Shaping a nanobody to the surface of PELO

An arginine projects from a helix of the target, ERF1 domain-containing 1 protein (PELO, also called DOM34 or pelA), here from environmental samples. Beside it lie strands bearing isoleucines, serines and a tyrosine. The binder is a nanobody of 118 residues. All structures and binding outcomes described here come from computation, not experiment.

Target sequence: MGLDETKRANEYGAIDSLIFSEKAIQSNDEQEIMNFLNDVESKGGSVYSVDATTDAGLRVTGLGGIISILRFAVESS

Starting nanobody: QVQLVQSGGGLVQAGGSLRLSCAASVRTFGNYLIGWYRQAPGKQRELVADIVNPAYIEYADSGKGRFTISRDNAKNTVYLQMNRLKPEDTAVYYCHAINLINTGEDAWGQGTQVTVSS

This is the structural model for those sequences.
């Protein structure tokens, strides 16, 4: 799921947990990412960072650096 | 403490298909990244595919276009569908679970042999 799809899910308040690696911040506009993380939390989602050097962090980075776990499905329009 | 039980595998002719299953003993399976790995004799264990949910799937080049990973959260089970198998796919296949929220928790399945005869 790309960042645009994740942002769409967040518009519906669908994000239960967001997991990101620090490489996601380094690879994107830092302010945009930080604003998004804050918005996720403001809508009741939990935000978790993973250390990019761990097994979990390497896997998250390989999947795009940001993973959202949804409380419910979000329709594509 | 997560436990993974694998099933499927066996002997198949080249061009054939197998489906591997990995059942997990956890309450919150959705928080786990599940991966399939394989290890051929004399080689290092390598990633085949991993999944968190349908929006987050990764395939290694070795099985691209032939392997499909899927996940049934109601059954706490991850599947690897392997089609058009080749002799070079022969290996012991392992599933692996990493808790994305508590990253110190992970587990490996017991391994299942896949043998593809020419």
């Amino acid at each position: 799921m790309g960042l645009d799809e994740t942002k769409r899910a967040n518009e519906y308040g669908a994000i239960d947990s967001l997991i990101f690696s620090e490489k996601a911040i380094q690879s994107n506009d830092e302010q945009e990412i930080m604003n998004f993380l804050n918005d996720v939390e403001s809508k009741g989602g939990s935000v978790y960072s993973v250390d990019a050097t761990t097994d979990a962090g390497l896997r998250v980075t390989g999947l795009g650096g940001i993973i959202s776990i949804l409380r419910f499905a979000v329709e594509s329009s | 403490q997560v436990q993974l039980v694998q099933s499927g595998g066996g002997l198949v002719q080249a061009g054939g298909s197998l489906r591997l299953s990995c059942a997990a003993s956890v309450r919150t399976f959705g928080n786990y990244l599940i991966g399939w790995y394989r290890q051929a004799p004399g080689k290092q264990r390598e990633l085949v595919a991993d999944i968190v949910n349908p929006a987050y799937i990764e395939y290694a080049d070795s099985g691209k276009g032939r392997f499909t990973i899927s996940r049934d959260n109601a059954k706490n089970t991850v599947y690897l569908q392997m089609n058009r198998l080749k002799p070079e796919d022969t290996a012991v296949y392992y599933c692996h679970a990493i808790n994305l929220i508590n990253t110190g928790e992970d587990a490996w399945g017991q391994g299942t042999q896949v043998t593809v005869s020419s």

Residues are numbered sequentially along each chain, not by an antibody scheme, and every substitution is in the nanobody. At the start, its CDR2 residues Asp50 and Glu58 form salt bridges with the target's Arg59, while Val52 and Tyr56 lie against target Ile67. Leu33 in CDR1 meets the target helix, and CDR3 reaches target Ile19 and Tyr48. Each mutant is built on, and compared with, the best design so far, called the working design.

Ile101→Pro appears, in the model, to improve binding. Either side chain at this CDR3 position rests against the target's Tyr48. Elsewhere, the nanobody's Tyr37 and His96 gain contact with target Arg59, while its Ile98 leaves target Ala56. Proline restricts the backbone and may hold the loop in a more favorable shape. It enters the working design.

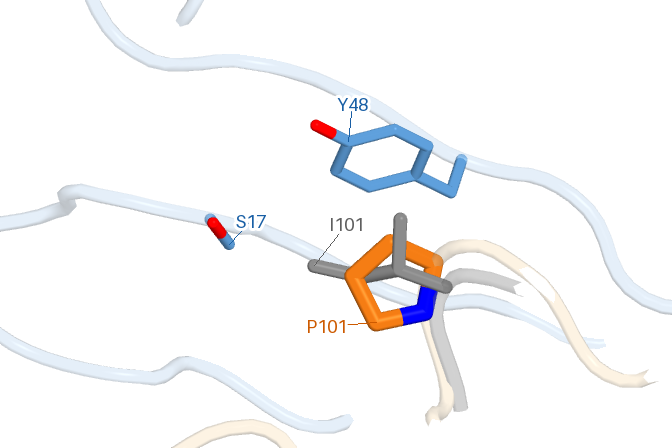
Ile101→Pro beside target Ser17 and Tyr48, with the old side chain gray, the new one orange and target residues blue. Each close-up shows one of several predicted models, with close polar atoms joined by dashes; the description keeps to bonds found in a majority of the models.

The Leu33→Pro + Leu100→Ile mutant may well bind far less tightly, according to the prediction, and no reliable complex emerges. Leu33 had covered target Arg59 and Leu63, and Leu100 had met target Ile19. Proline could distort the end of CDR1, and isoleucine branches closer to the backbone, but their effects cannot be separated. Both leucines stay.

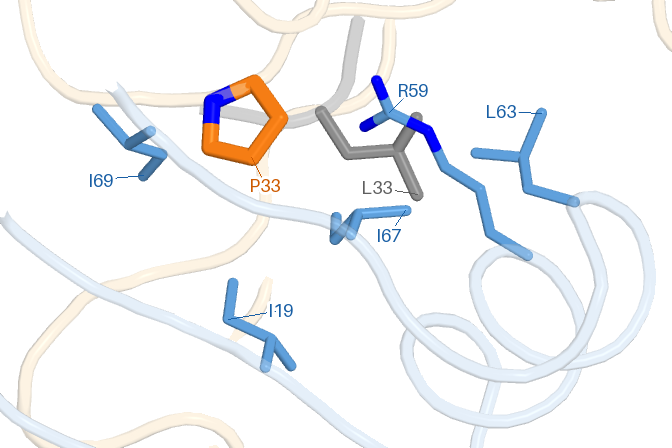
Leu33→Pro near target Arg59, Leu63 and Ile67.

Modelled with the target, Tyr56→Trp + Ile57→Phe is seemingly a much weaker binder. Tryptophan still meets target Met1 and Ile67 and adds Ile66, but gives up hydrogen bonds to the Met1 backbone and the Ser68 side chain. Position 57 only grazes target Leu63 either way. The larger rings may fit awkwardly, and the pair is dropped.

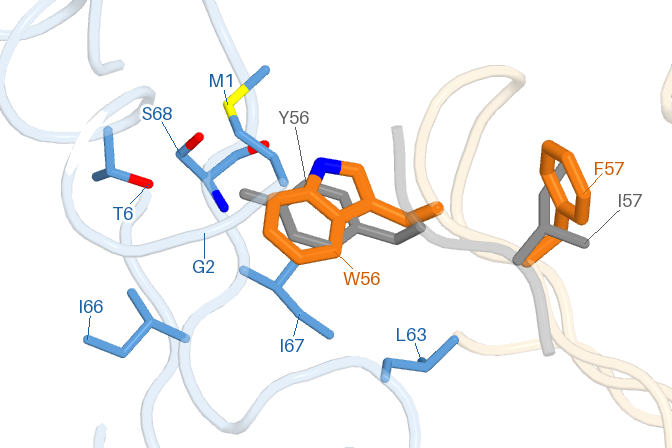
Tyr56→Trp + Ile57→Phe with target Met1, Leu63, Ile66, Ile67 and Ser68.

Asn53→Asp + Tyr56→Ser + Pro101→Gly is expected to weaken binding greatly, and its placement on the target is uncertain. Serine removes the ring that lay on target Met1 and Ile67, glycine removes the one on target Tyr48, and aspartate puts a charge near target Ser68. Lost packing is a plausible cause, and none of these is kept.

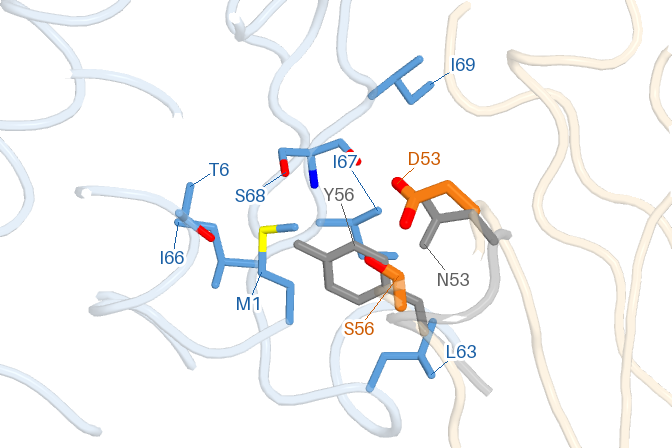
Tyr56→Ser and Asn53→Asp near target Met1, Ile67 and Ser68.

For Gly35→Phe + Tyr56→Asn + Ile57→Glu, the predicted verdict is a large loss of affinity, with no dependable pose. Position 56 again loses its ring, while a bulky group replaces the glycine close to target Arg59 and a charge arrives near target Leu63. Any of these could be responsible, and the working design stands.

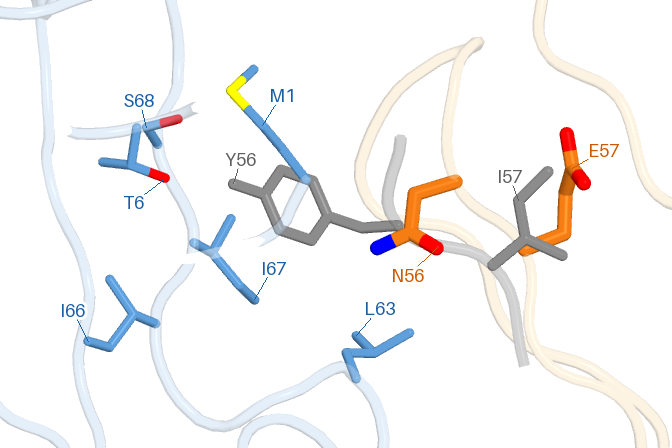
Tyr56→Asn and Ile57→Glu, laid onto the earlier design's pose, near target Met1, Leu63, Ile67 and Ser68.

Gly30→Val + Asn31→Tyr appears to improve predicted binding. In CDR1, Tyr31 keeps the asparagine's contact with target Ile69 and extends to target Asp16, packing and hydrogen bonding there. Val30, like the glycine, only brushes Ile69. The tyrosine's reach is the likelier explanation, though it is not tested alone, and the gain comes despite Tyr37 and His96 letting go of target Arg59. Both substitutions are carried forward.

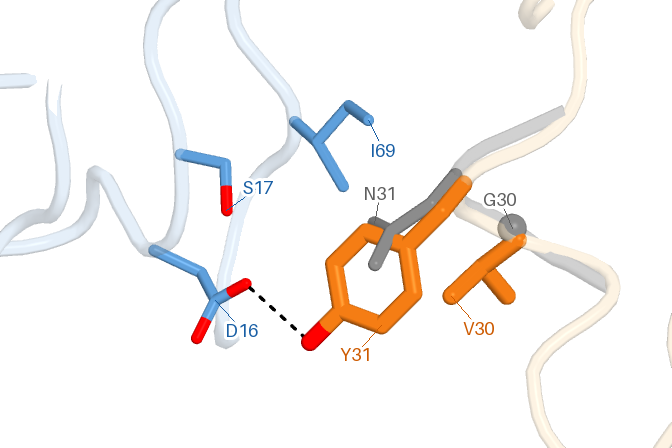
Asn31→Tyr + Gly30→Val beside target Asp16, Ser17 and Ile69.

The modelled Ala55→Val + Ile98→Trp mutant may well bind less tightly than the working design. Trp98 spreads from target Ala56 onto Asp55 and Arg59, but Val55 loses the alanine's backbone hydrogen bond to target Met1. That loss, or crowding at the helix, may outweigh the added contact. The pair is set aside.

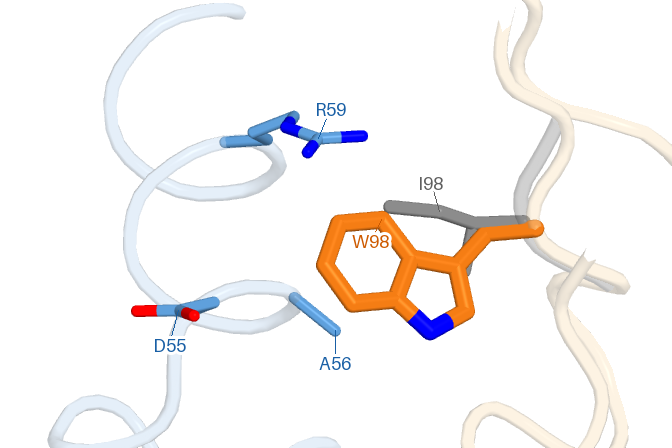
Ile98→Trp against target Asp55, Ala56 and Arg59.

The reversion Pro101→Ile is seemingly a weaker binder in the computed complex. Isoleucine still meets target Tyr48, while Ile98 gains contact with target Asp55 and Tyr31 loses its packing on target Asp16. Proline is thus favored in a second background, perhaps for its effect on loop shape, and it remains.

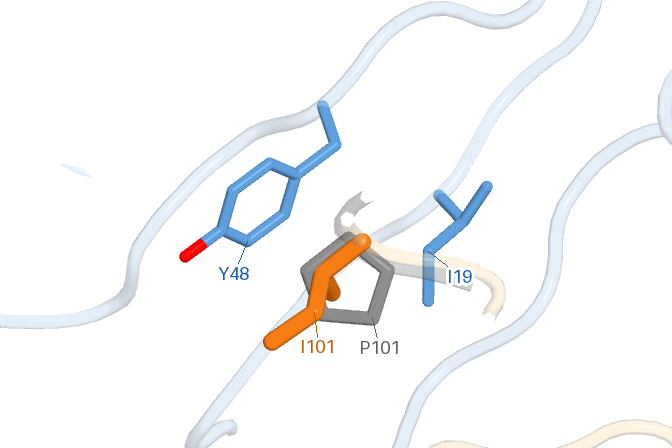
Pro101→Ile near target Ile19 and Tyr48.

Val52→Phe + Glu58→Lys is expected to improve binding. Valine reached only target Ile67, whereas phenylalanine spans Ile19, Ile67 and Ile69, a greasy patch well suited to a broad ring. Lys58 keeps contact with target Gly62 but forfeits the salt bridge to Arg59, which is evidently dispensable in this combination. Tyr37 returns to that arginine, and Tyr31 shifts from target Asp16 to Ser17. Both substitutions join the working design.

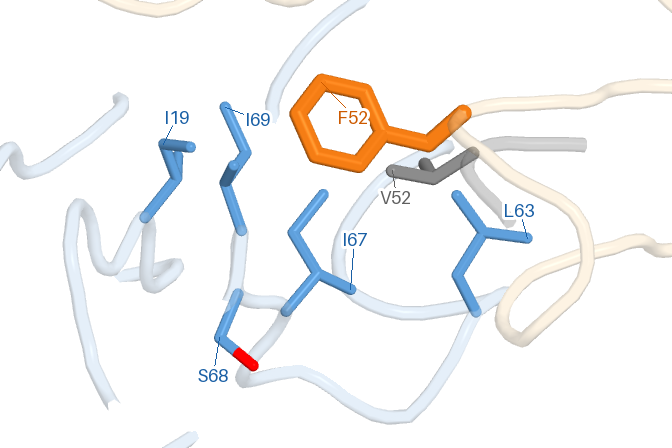
Val52→Phe among target Ile19, Ile67 and Ile69.

The prediction for Asp50→Asn + Phe52→Asn + Tyr56→Pro is a steep fall in affinity, without a trustworthy pose. Together they remove the charge paired with target Arg59 and the rings covering target Ile67 and its neighbors. So much of CDR2 changes that no single cause can be assigned, and the mutant is discarded.

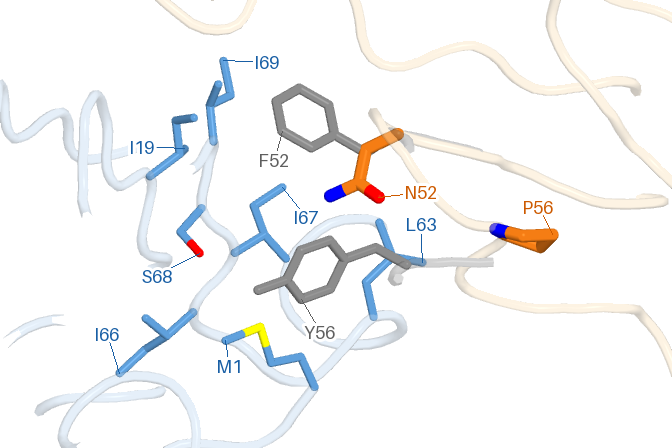
Tyr56→Pro and Phe52→Asn, laid onto the earlier design's pose, near target Met1, Ile19, Ile67 and Ile69.

Asp106→Asn appears to have no real effect on predicted binding. Neither residue at this CDR3 position makes lasting contact with the target, which probably explains why the charge matters so little. Asp106 stays.

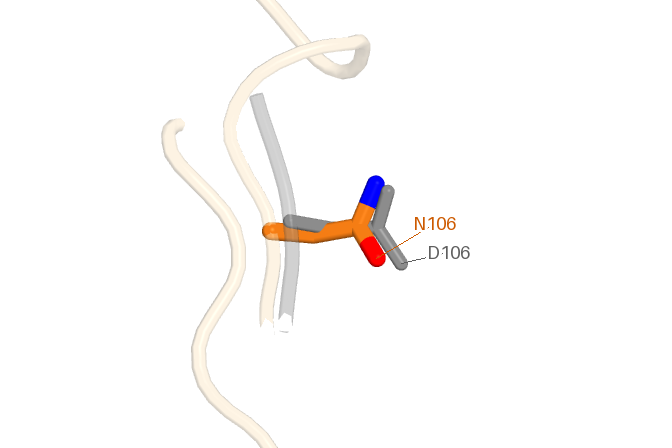
Asp106→Asn, with no target residue close enough to be drawn.

The Leu33→Trp + Lys58→Asn mutant may well bind far less tightly in the model, which cannot place it with confidence. Leu33 had fitted against target Arg59, where tryptophan may be too large, and the shorter asparagine may not reach target Gly62 as lysine did. Neither is adopted.

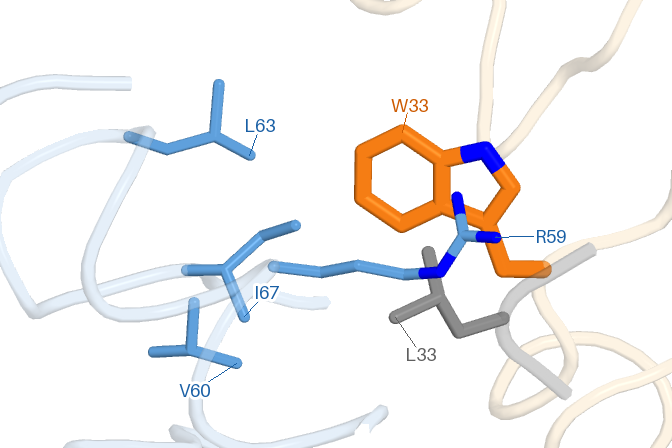
Leu33→Trp near target Arg59, Val60, Leu63 and Ile67.

Modelled in complex, Thr28→Asn + Ala55→Phe + Tyr56→Phe is seemingly a stronger binder. Phe55 retains the backbone hydrogen bond to target Met1 and adds packing against it. Phe56 loses the tyrosine's hydrogen bonds to target Ser68 and its contact with Leu63, but still lies on Met1, Ile67 and Ser68, suggesting that the ring matters more than the hydroxyl. Position 28 stays clear of the target. All three are carried forward, with the credit undivided.

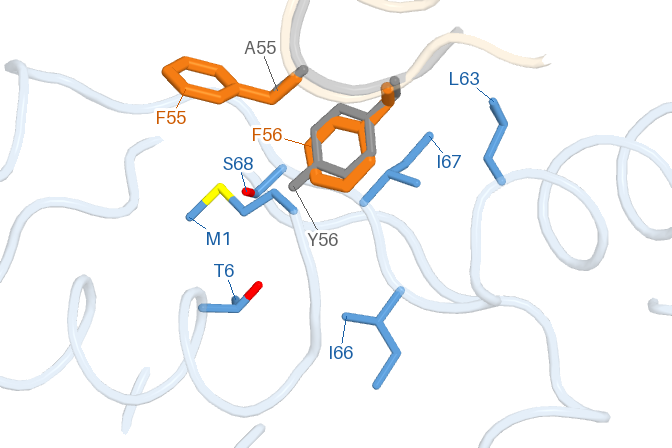
Tyr56→Phe and Ala55→Phe beside target Met1, Ile67 and Ser68.

Gly35→Trp + Asn53→Arg is expected to weaken binding severely, and yields no convincing complex. Asn53 had by now formed a hydrogen bond to the backbone of target Ser68, which a long arginine may be unable to reproduce. Position 35, near target Arg59, may also lack room for a ring. The working design is unchanged.

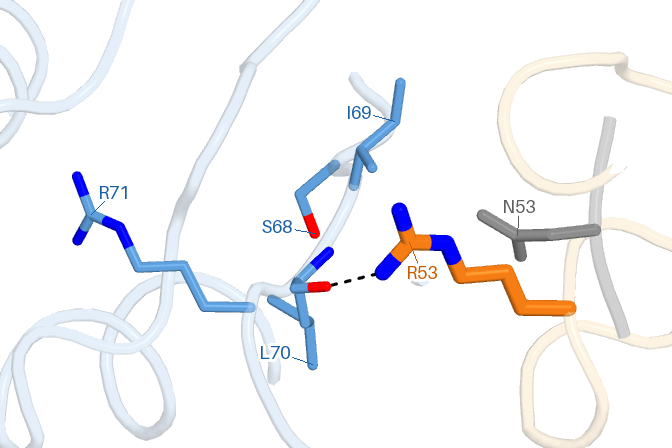
Asn53→Arg near target Ser68, Ile69 and Arg71.

For Ile34→Val + Leu100→Asp + Pro101→Glu, the computation points to a large drop in affinity and leaves the pose unresolved. Ile34 lay at the fringe of target Arg59, but Leu100 sat against target Ile19 and Val60, and Pro101 against Tyr48. Burying carboxylates on this largely nonpolar surface would probably be costly. None is retained.

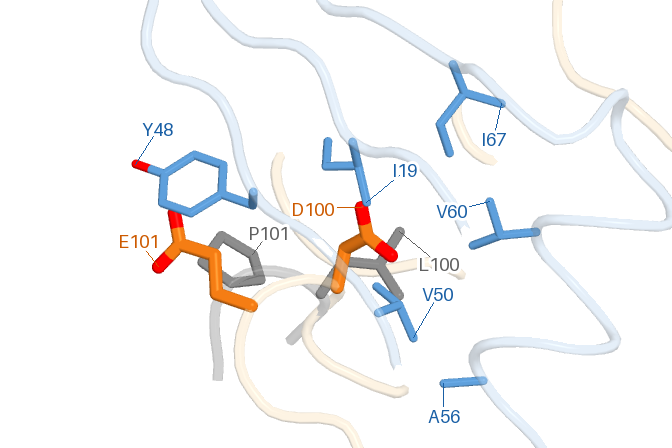
Leu100→Asp and Pro101→Glu, laid onto the earlier design's pose, near target Ile19, Tyr48 and Val60.

Phe52→Met + Lys58→Met appears to impair modelled binding. Met52 keeps target Ile67 and Ile69 but misses Ile19, and Met58 only skims target Gly62 and Leu63. Phe55 also loses its backbone bond to target Met1. A flexible chain may fill the isoleucine patch less well than a ring, though position 58 could contribute. The pair is rejected.

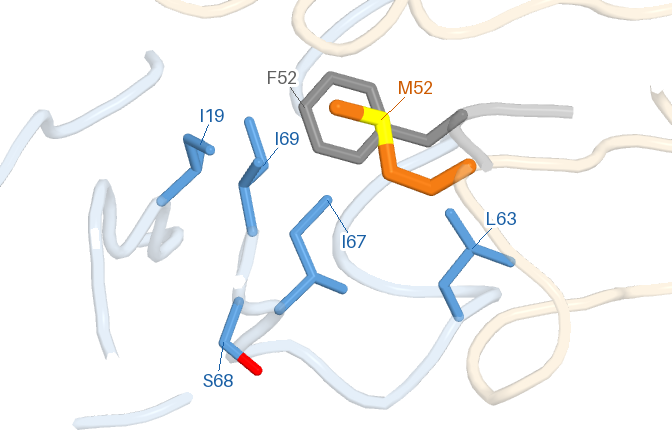
Phe52→Met among target Ile19, Ile67 and Ile69.

The Asp50→Gln + Phe55→Tyr + Ile57→Met mutant is predicted to bind far less tightly. Glutamine trades the salt bridge with target Arg59 for a hydrogen bond to its backbone and contact with Leu63. Tyr55 rests on target Met1 without the backbone bond, and position 57 remains marginal. The lost charge pair is a reasonable suspect, and the mutant is not kept.

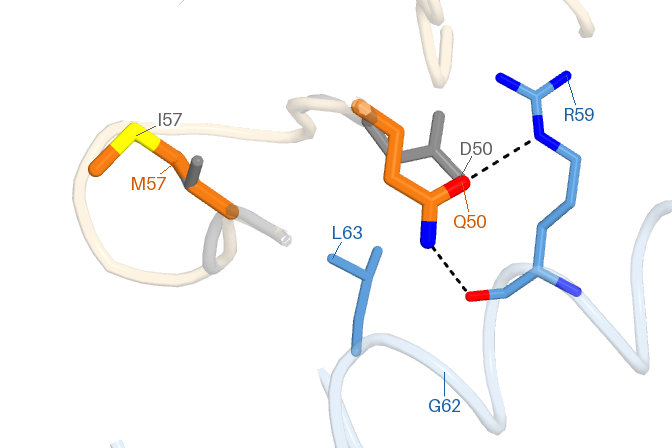
Asp50→Gln and Ile57→Met near target Arg59, Gly62 and Leu63.

Asp50→Glu alone is seemingly a much weaker binder in the model. The salt bridge to target Arg59 survives, so charge is not enough. Tyr37 no longer packs on the arginine, and Phe55 loses its backbone bond to target Met1, suggesting that the extra methylene shifts the fit across the interface. Asp50 stays.

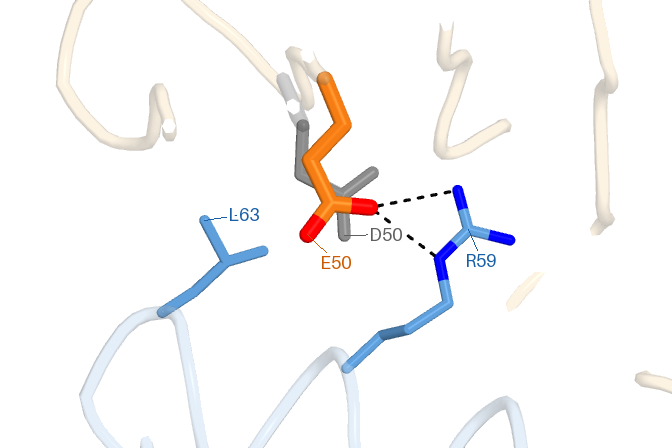
Asp50→Glu beside target Arg59 and Leu63.

Asp50→Ser + Phe52→Leu is expected to weaken binding greatly. Serine offers target Arg59 only a neutral hydrogen bond, and leucine, like methionine, reaches target Ile67 and Ile69 but not Ile19. Leu100 also loses contact with target Val60. Weaker pairing and thinner packing may both contribute, and the pair is dropped.

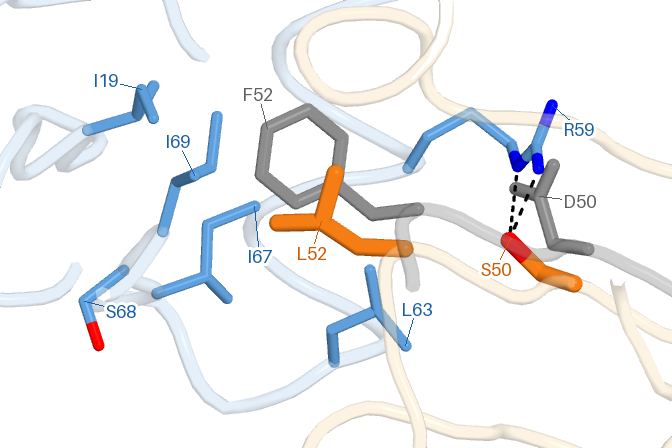
Phe52→Leu + Asp50→Ser with target Ile19, Arg59, Ile67 and Ile69.

The best design overall therefore carries Thr28→Asn + Gly30→Val + Asn31→Tyr + Val52→Phe + Ala55→Phe + Tyr56→Phe + Glu58→Lys + Ile101→Pro. Its interface is modelled with confidence, and it is predicted to bind far better than the starting nanobody.

Final nanobody: QVQLVQSGGGLVQAGGSLRLSCAASVRNFVYYLIGWYRQAPGKQRELVADIFNPFFIKYADSGKGRFTISRDNAKNTVYLQMNRLKPEDTAVYYCHAINLPNTGEDAWGQGTQVTVSS

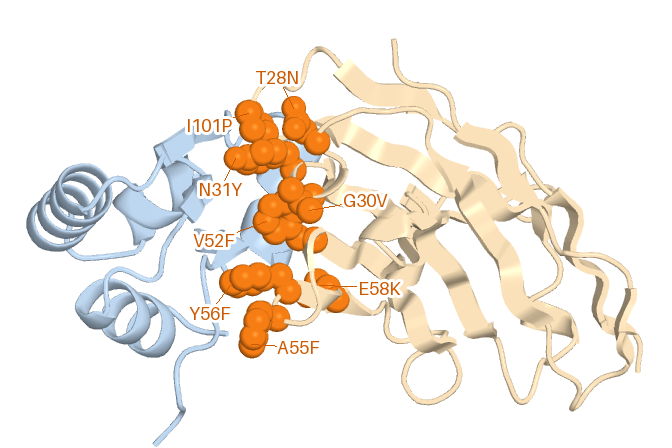
The whole final complex, with the target pale blue, the nanobody pale orange and side chains that differ from the start shown as orange spheres.

At the target's Arg59, the predictions favor a short acid, Asp50, supported by Leu33, Tyr37 and His96; a second acid at position 58 is unnecessary. Across the strands they favor aromatic side chains: Phe52 over target Ile19, Ile67 and Ile69, Phe55 and Phe56 around target Met1, and Tyr31 at target Ser17 and Ile69. Asn53 and the Phe55 backbone supply hydrogen bonds, while CDR3 does best with Leu100 on target Ile19 and Val60 and Pro101 on target Tyr48.

The predictions most clearly disfavor lengthening Asp50 or returning Pro101 to isoleucine. On the weaker evidence of combined substitutions, they also argue against neutralizing position 50, removing the rings at 52 and 56, placing acids at 100 and 101, and putting bulky rings at 33 or 35.